# Side-chain requirements of a nanobody against an HTH psq-type domain

The site posed a problem of mixed chemistry. On this HTH psq-type domain-containing protein from Pseudomonadota, a short loop with exposed backbone lay beside helices in which hydrophobic side chains were interspersed with lysines and arginines. A binder had to replace the water around polar groups while also covering nonpolar surface. All structures and binding effects described here were predicted by computation, not measured in the laboratory.

Target sequence: MSGQRYTPEFKEEAVKLITERGYSVTDVAERLGVSQHSIYKWLKAVQPLRNNPDEHELLEAKKEILRLKSQLKQTEEERDILKKAARYFASLPE

Starting nanobody (VHH) sequence: QVQLQESGGGLVQAGGSLRLSCAASGSVESIIRVGWYRQAPGKLRELVAAINQLGVIRYADSVKGRFTISRDNAKNTVYLQMNSLKAEDTAVYYCNAESIDDDGYNSYWGQGTQVTVSS

Predicted complex (target, then binder):
């Protein structure tokens, strides 16, 4: 599934399935409909820089900046999703 | 490149125990996950147990409480201790290693070791 845009939160959850839940890369890729290449890139982006603490700090700061910048974009997207869900639930028969 | 050597398979009576070993060589520092899989005749290969580079372990439901996966980093070896073996555990057991390096993601397999559990 190349060319799709993913939120930072989606990428983070996908990585956690591998790092925290012990799933294989191939299992996560198949279940989420994401290429193994995308999973690999996301995993590599969260690994600390080897024996270069200044580059590690810079990488972590860049990750935080990107996360903060995406919050505006994501807030509107999540708001839209929540509005649609609330509309569906409000319209359901009791 | 990663090479995997399995050992420890064999014939055992039901209720018995075996310990499988998977020794890794080559670019072992790139390994992020080692898993044991098994395939019985006529069945799909299934995960048995896996351990990742952070020490997180997964087991198949059918082996929880009976099998234990462990790792000896000094020997680059992953073990599968199989206790309370049942006939249903009869299969070829394969070691799998997943790695990430500058060349990307790779998955490596051993040649398999037969485990046979007799009644």

Residues were numbered sequentially along each chain, not by an antibody convention. In the starting model, the nanobody's CDR1 and CDR2 met the target around Ile18 to Ser24, while CDR3 reached Val25, Tyr40, Leu43 and Lys44. A script chose the mutations, and each variant was built from and compared with the best design so far, called the parent.

## 1. Asparagine 52 to glutamine

Mutating asparagine 52 to glutamine in CDR2 was predicted to diminish binding. The asparagine had hydrogen-bonded to the backbone of target Ile18 and Thr19, whereas the variant could not be placed reliably. Glutamine carries the same amide one carbon further out, which may have put it out of register with these fixed partners.

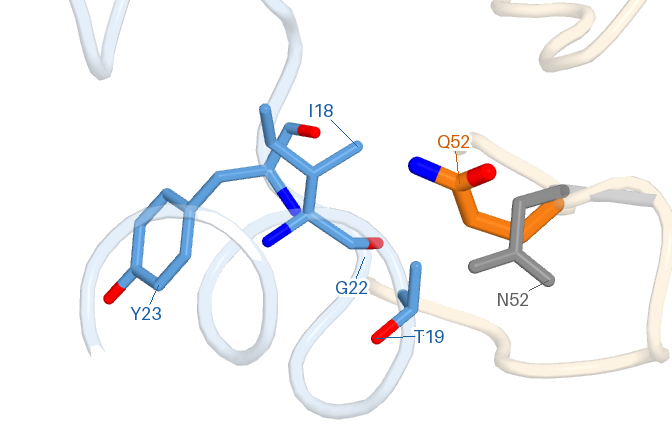
Asparagine 52 to glutamine on the parent's pose near Ile18, Thr19, Gly22 and Tyr23, with the old side chain gray, the new one orange and target residues blue. In every panel, a dashed line is a polar contact in that particular model; some don't hold up in repeat predictions, and the text doesn't count them.

## 2. Asparagine 52 to glutamate and arginine 58 to phenylalanine

With asparagine 52 changed to glutamate and arginine 58 to phenylalanine, both in CDR2, predicted affinity decreased. Arg58 had lain along target Arg21, Gly22 and Tyr23, hydrogen-bonding to Tyr23 and the Arg21 backbone. The variant had no dependable pose. Neither new side chain normally donates hydrogen bonds, but their effects could not be separated.

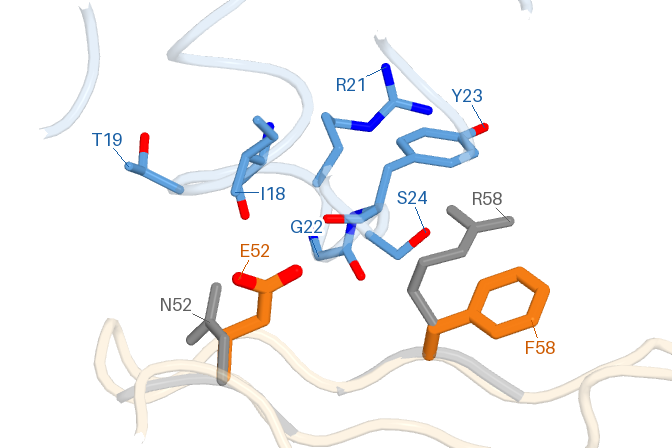
Asparagine 52 to glutamate and arginine 58 to phenylalanine on the parent's pose, near target Ile18, Thr19 and Arg21 to Ser24.

## 3. Arginine 58 to leucine

The single mutation of arginine 58 to leucine was predicted to destabilize the complex. It removed a positive charge close to target Arg21, yet left the binding mode uncertain. Arginine's reach and hydrogen bonds apparently outweighed any repulsion.

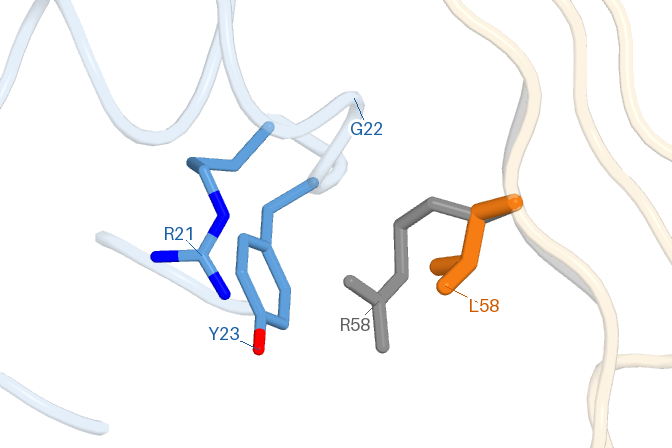
Arginine 58 to leucine on the parent's pose, beside target Arg21, Gly22 and Tyr23.

## 4. Valine 56 to leucine

Predicted affinity fell when valine 56 in CDR2 was changed to leucine. The valine had rested against target Glu20 and Arg21, and no trustworthy arrangement emerged without it. Both residues are hydrophobic, so leucine's greater length or different branching was the likelier difficulty.

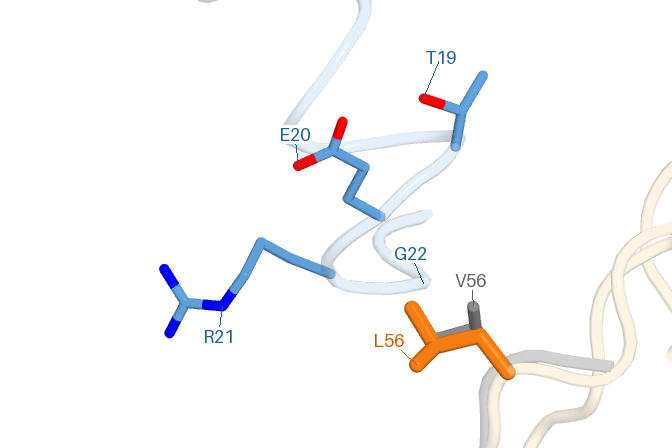
Valine 56 to leucine on the parent's pose, beside target Thr19 to Gly22.

## 5. Asparagine 52 to leucine and valine 56 to tryptophan

Combining asparagine 52 to leucine with valine 56 to tryptophan was predicted to diminish binding. Leucine could not supply the hydrogen bonds to target Ile18 and Thr19, and tryptophan added considerable bulk beside Glu20 and Arg21. Either might have accounted for the poorly defined complex, and the parent was retained.

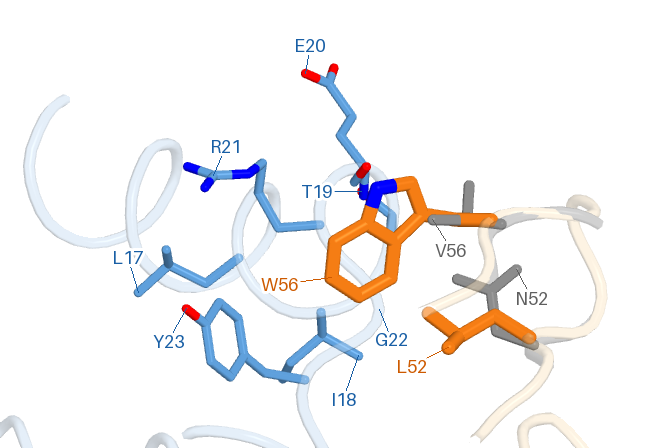
Asparagine 52 to leucine and valine 56 to tryptophan on the parent's pose, along target Leu17 to Tyr23.

## 6. Glutamate 29 to aspartate

Changing glutamate 29 to aspartate in CDR1 left predicted affinity essentially unchanged. The glutamate had no persistent partner, and the aspartate only grazed target Asn51. Shortening a peripheral side chain while keeping its charge seemed to matter little, and the mutation was not adopted.

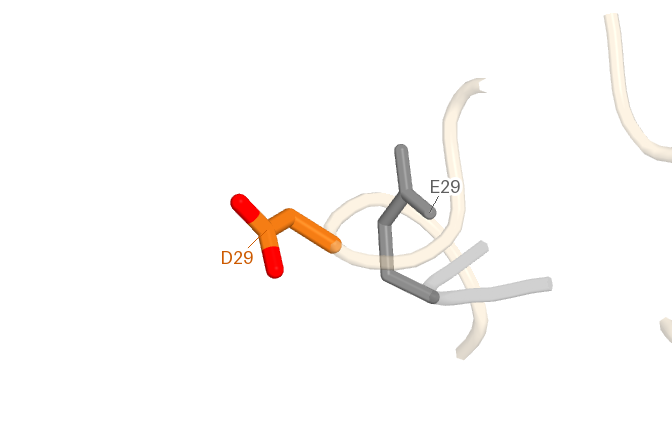
Glutamate 29 to aspartate, with no target residue near enough to be drawn.

## 7. Glutamine 53 to tryptophan and glycine 55 to aspartate

The CDR2 mutations glutamine 53 to tryptophan and glycine 55 to aspartate were together predicted to boost binding. Neither original residue had engaged the target consistently. Trp53 now lay against target Ile18 and Thr19 and made a backbone hydrogen bond with Lys63, which Asp55 brushed. The nanobody's Leu54 also reached target Leu66, although framework Arg71 came near the like charge of Lys63.

The indole plausibly buried nonpolar surface, while the aspartate may have offset the local positive charge. Neither was tested alone, and both were carried into the new parent.

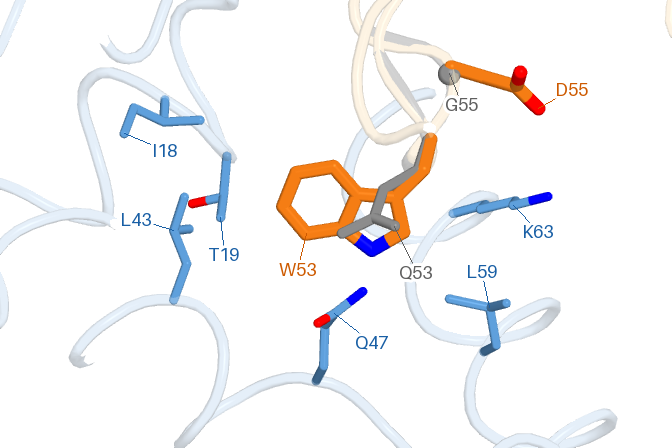
Glutamine 53 to tryptophan and glycine 55 to aspartate, with the old binder laid onto the new pose, near target Ile18, Thr19, Leu43, Gln47, Leu59 and Lys63.

## 8. Arginine 33 to tryptophan

Mutating arginine 33 to tryptophan in CDR1 was predicted to destabilize the complex severely. The arginine had hydrogen-bonded to the backbone of target Gly22 and leaned on Tyr23 and Ser24. No credible pose was found for the variant, suggesting that a broad, rigid indole fitted poorly against this loop.

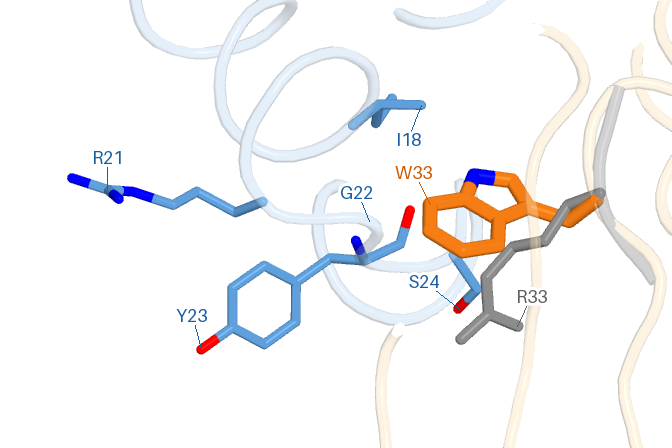
Arginine 33 to tryptophan on the parent's pose, near target Ile18 and Arg21 to Ser24.

## 9. Arginine 58 to glycine

Predicted affinity decreased sharply on changing arginine 58 to glycine. In this parent, the arginine covered target Arg21 to Tyr23 and hydrogen-bonded to the Arg21 backbone. Glycine had no side chain to do either and may also have loosened CDR2, consistent with the lack of a settled binding mode.

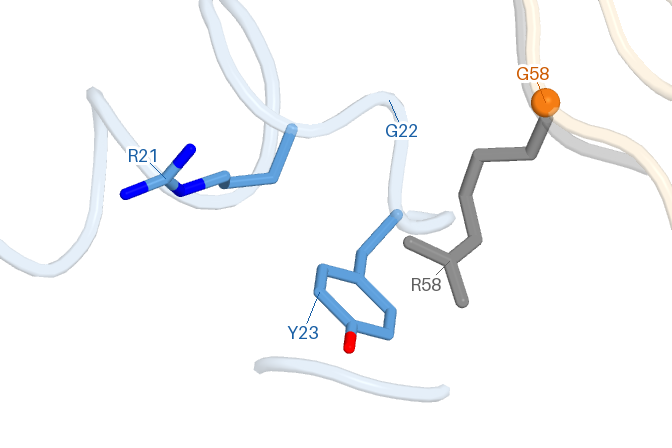
Arginine 58 to glycine on the parent's pose, beside target Arg21, Gly22 and Tyr23.

## 10. Glutamate 98 to arginine and isoleucine 100 to valine

In CDR3, glutamate 98 to arginine with isoleucine 100 to valine was predicted to diminish binding greatly. Glu98 had contacted target Ser24 and hydrogen-bonded to the Val25 backbone, while Ile100 sat against Tyr40, Leu43 and Lys44. The variant could not be positioned with confidence.

Backbone NH groups at the start of a helix, as around target Val25, suit a carboxylate, and arginine cannot accept their hydrogen bonds. Valine also offers less hydrophobic surface than isoleucine. Each mutation's share remained unknown.

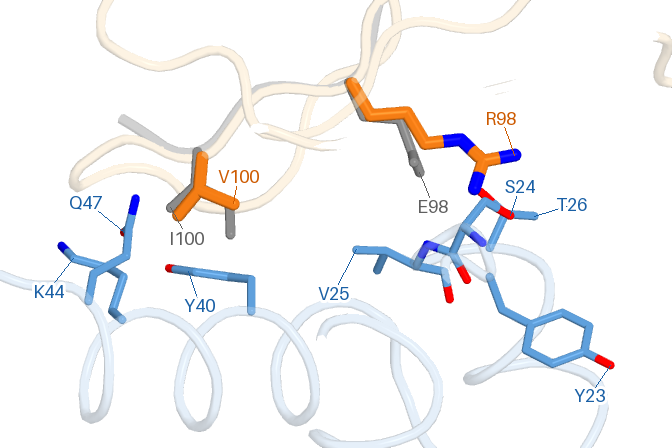
Glutamate 98 to arginine and isoleucine 100 to valine on the parent's pose, near target Tyr23 to Thr26, Tyr40, Lys44 and Gln47.

## 11. Glutamate 29 to proline and arginine 58 to lysine

Pairing glutamate 29 to proline with arginine 58 to lysine lowered predicted affinity. Glu29 had by now acquired a backbone hydrogen bond with target Arg50, and Arg58 still spanned Arg21 to Tyr23. The variant's placement was unresolved. Proline may have constrained CDR1, or lysine, despite its charge, may have substituted poorly for the flat guanidinium group.

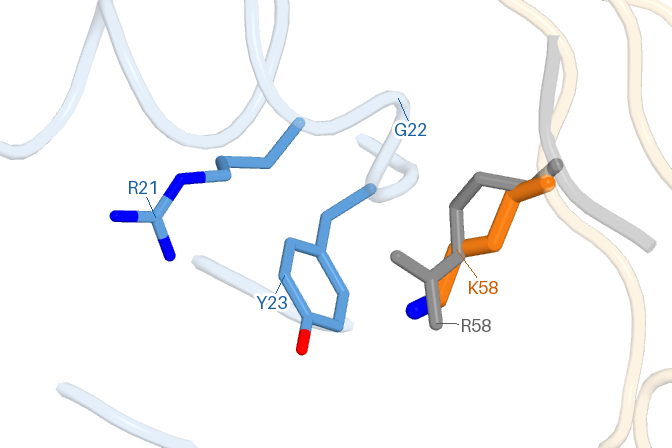
Arginine 58 to lysine, beside target Arg21, Gly22 and Tyr23.

## 12. Arginine 33 to histidine

The mutation of arginine 33 to histidine was predicted to stabilize the complex. Histidine preserved the hydrogen bond to the target Gly22 backbone and the contact with Ser24, but no longer touched Tyr23. Its small ring may have delivered a donor without the bulk of tryptophan or the flexibility of arginine.

Elsewhere, Trp53 gained a hydrogen bond to the backbone of target Pro48, Asp55 settled against Lys63, and Glu29 met Asn51. Hydrogen bonds from Glu29, Asn52 and Arg58 to target Arg50, Thr19 and Arg21, respectively, were lost. These mixed changes did not fully explain the gain. The variant became the parent.

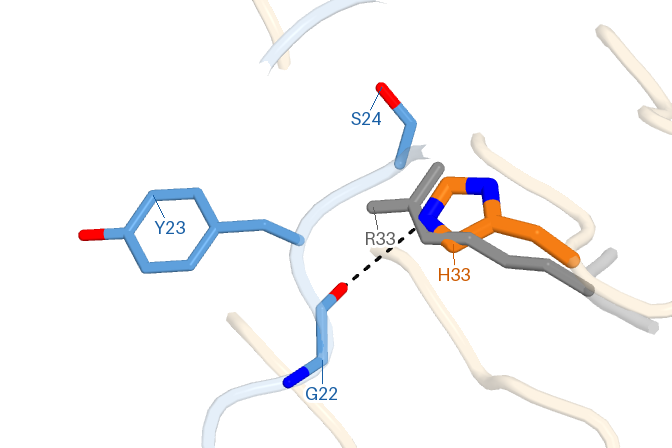
Arginine 33 to histidine, beside target Gly22, Tyr23 and Ser24.

## 13. Glutamate 29 to serine

Predicted affinity held about level when glutamate 29 was changed to serine. The contact with target Asn51 disappeared, as did that between Asp55 and target Lys63, so neither appeared essential. The parent was kept.

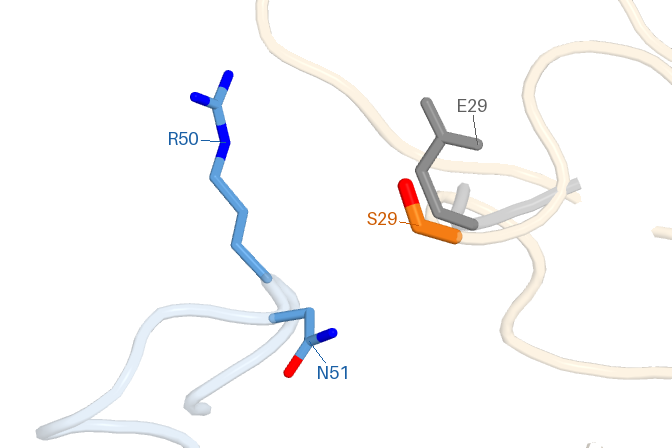
Glutamate 29 to serine, near target Arg50 and Asn51.

## 14. Leucine 54 to phenylalanine

Changing leucine 54 to phenylalanine in CDR2 was predicted to diminish binding. The ring kept leucine's contacts with target Thr19, Lys62, Lys63 and Leu66 and added Leu59. Asn52 regained its bond to target Thr19 and Val56 met Glu20, but Trp53 lost its bond to Pro48 and Glu29 left Asn51. The contacts alone did not explain the decline, though the larger ring may have shifted the loop unfavorably.

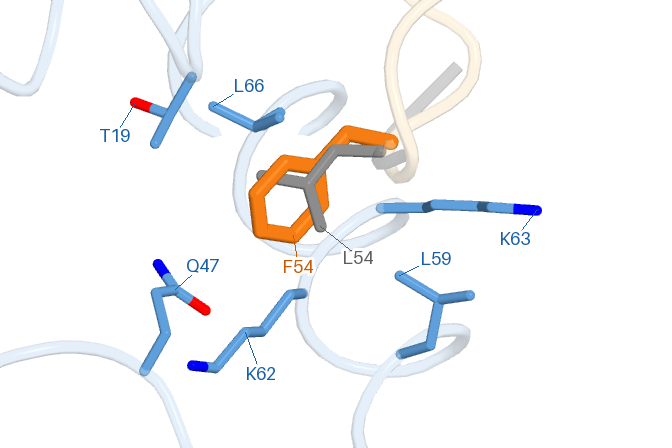
Leucine 54 to phenylalanine, among target Thr19, Gln47, Leu59, Lys62, Lys63 and Leu66.

## 15. Tyrosine 105 to lysine

Predicted affinity increased with the mutation of tyrosine 105 to lysine in CDR3. The tyrosine had contacted target Val25, Gln36 and Tyr40 and hydrogen-bonded to Thr26, whereas the lysine had no lasting partner. However, Asn106 now met target Tyr40, Ile100 met Lys44, and Asn52 recovered its bond to the Thr19 backbone. Trp53 lost its bond to target Pro48, and Leu54 its contact with Lys62.

Any benefit was probably indirect, perhaps because removing the ring let CDR3 settle differently. The mutation was carried forward.

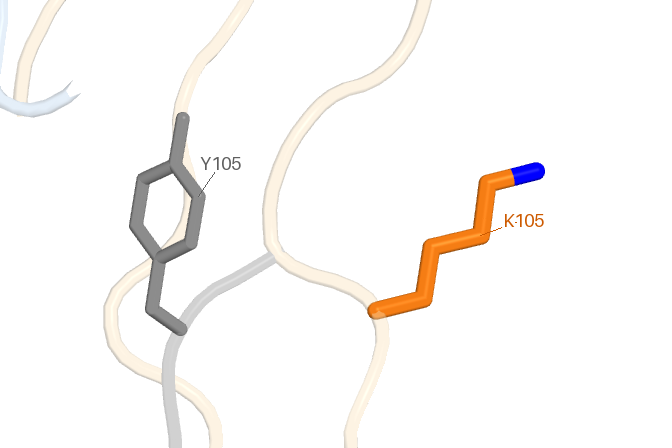
Tyrosine 105 to lysine, with the old binder laid onto the new pose and no target residue near enough to be drawn.

## 16. Arginine 58 to histidine

Mutating arginine 58 to histidine was predicted to destabilize the complex markedly. Arginine had extended across target Arg21, Gly22 and Tyr23 and hydrogen-bonded to Tyr23. Histidine kept only the packing against Tyr23, apparently being too short to span the loop. The parent therefore stood.

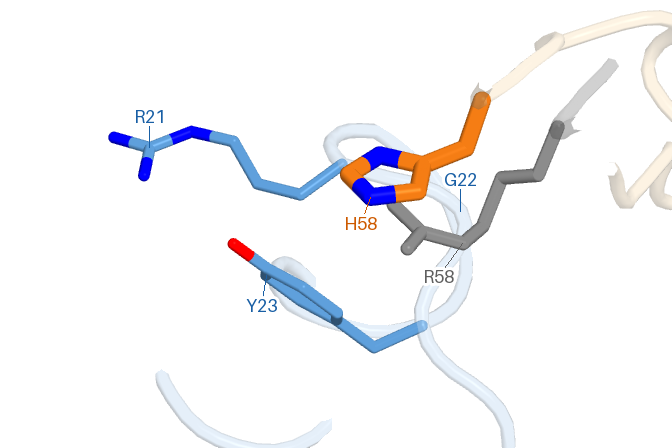
Arginine 58 to histidine, beside target Arg21, Gly22 and Tyr23.

## The final design

The best design was variant 15, which combined arginine 33 to histidine, glutamine 53 to tryptophan, glycine 55 to aspartate and tyrosine 105 to lysine. Its predicted affinity was far higher than that of the starting nanobody, although the modelled interface was only moderately confident.

Final sequence: QVQLQESGGGLVQAGGSLRLSCAASGSVESIIHVGWYRQAPGKLRELVAAINWLDVIRYADSVKGRFTISRDNAKNTVYLQMNSLKAEDTAVYYCNAESIDDDGKNSYWGQGTQVTVSS

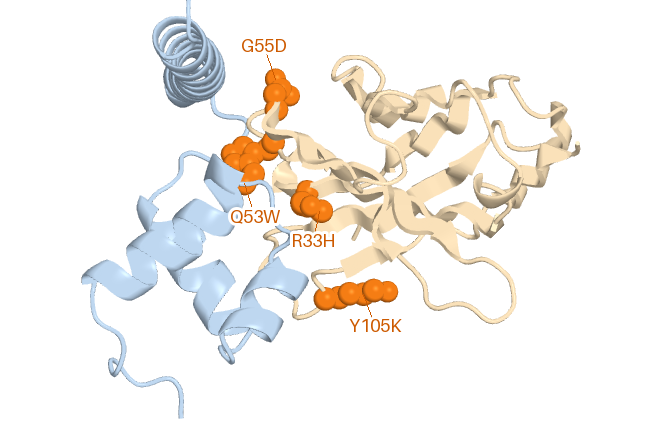
The final complex, with the target pale blue, the binder pale orange and side chains that differ from the start as orange spheres.

## What the predictions favored

Around target Ile18 to Ser24, the predictions favored precisely sized side chains: His33 bonding to the Gly22 backbone, Asn52 to the backbone of Ile18 and Thr19, a compact Val56 beside Glu20 and Arg21, and a long Arg58 reaching across to Tyr23. Every variant that replaced residue 52, 56 or 58 fared worse.

On the neighboring helices and loop, the favored design placed Trp53 against target Ile18, Thr19, Leu43 and Leu49, Leu54 against Leu66, and Ile100 against Tyr40 and Leu43. Glu98 hydrogen-bonded to target Val25 and Thr26, and Asp102 formed a salt bridge with Lys44. Of these positions, only 54 was tested alone. Position 29 tolerated aspartate and serine, and position 105 did better with lysine than with a tyrosine that touched the target.

The predictions argued against tryptophan at 33, lengthening residue 52, enlarging 54 or 56, and giving up Arg58, even to remove a nearby like charge.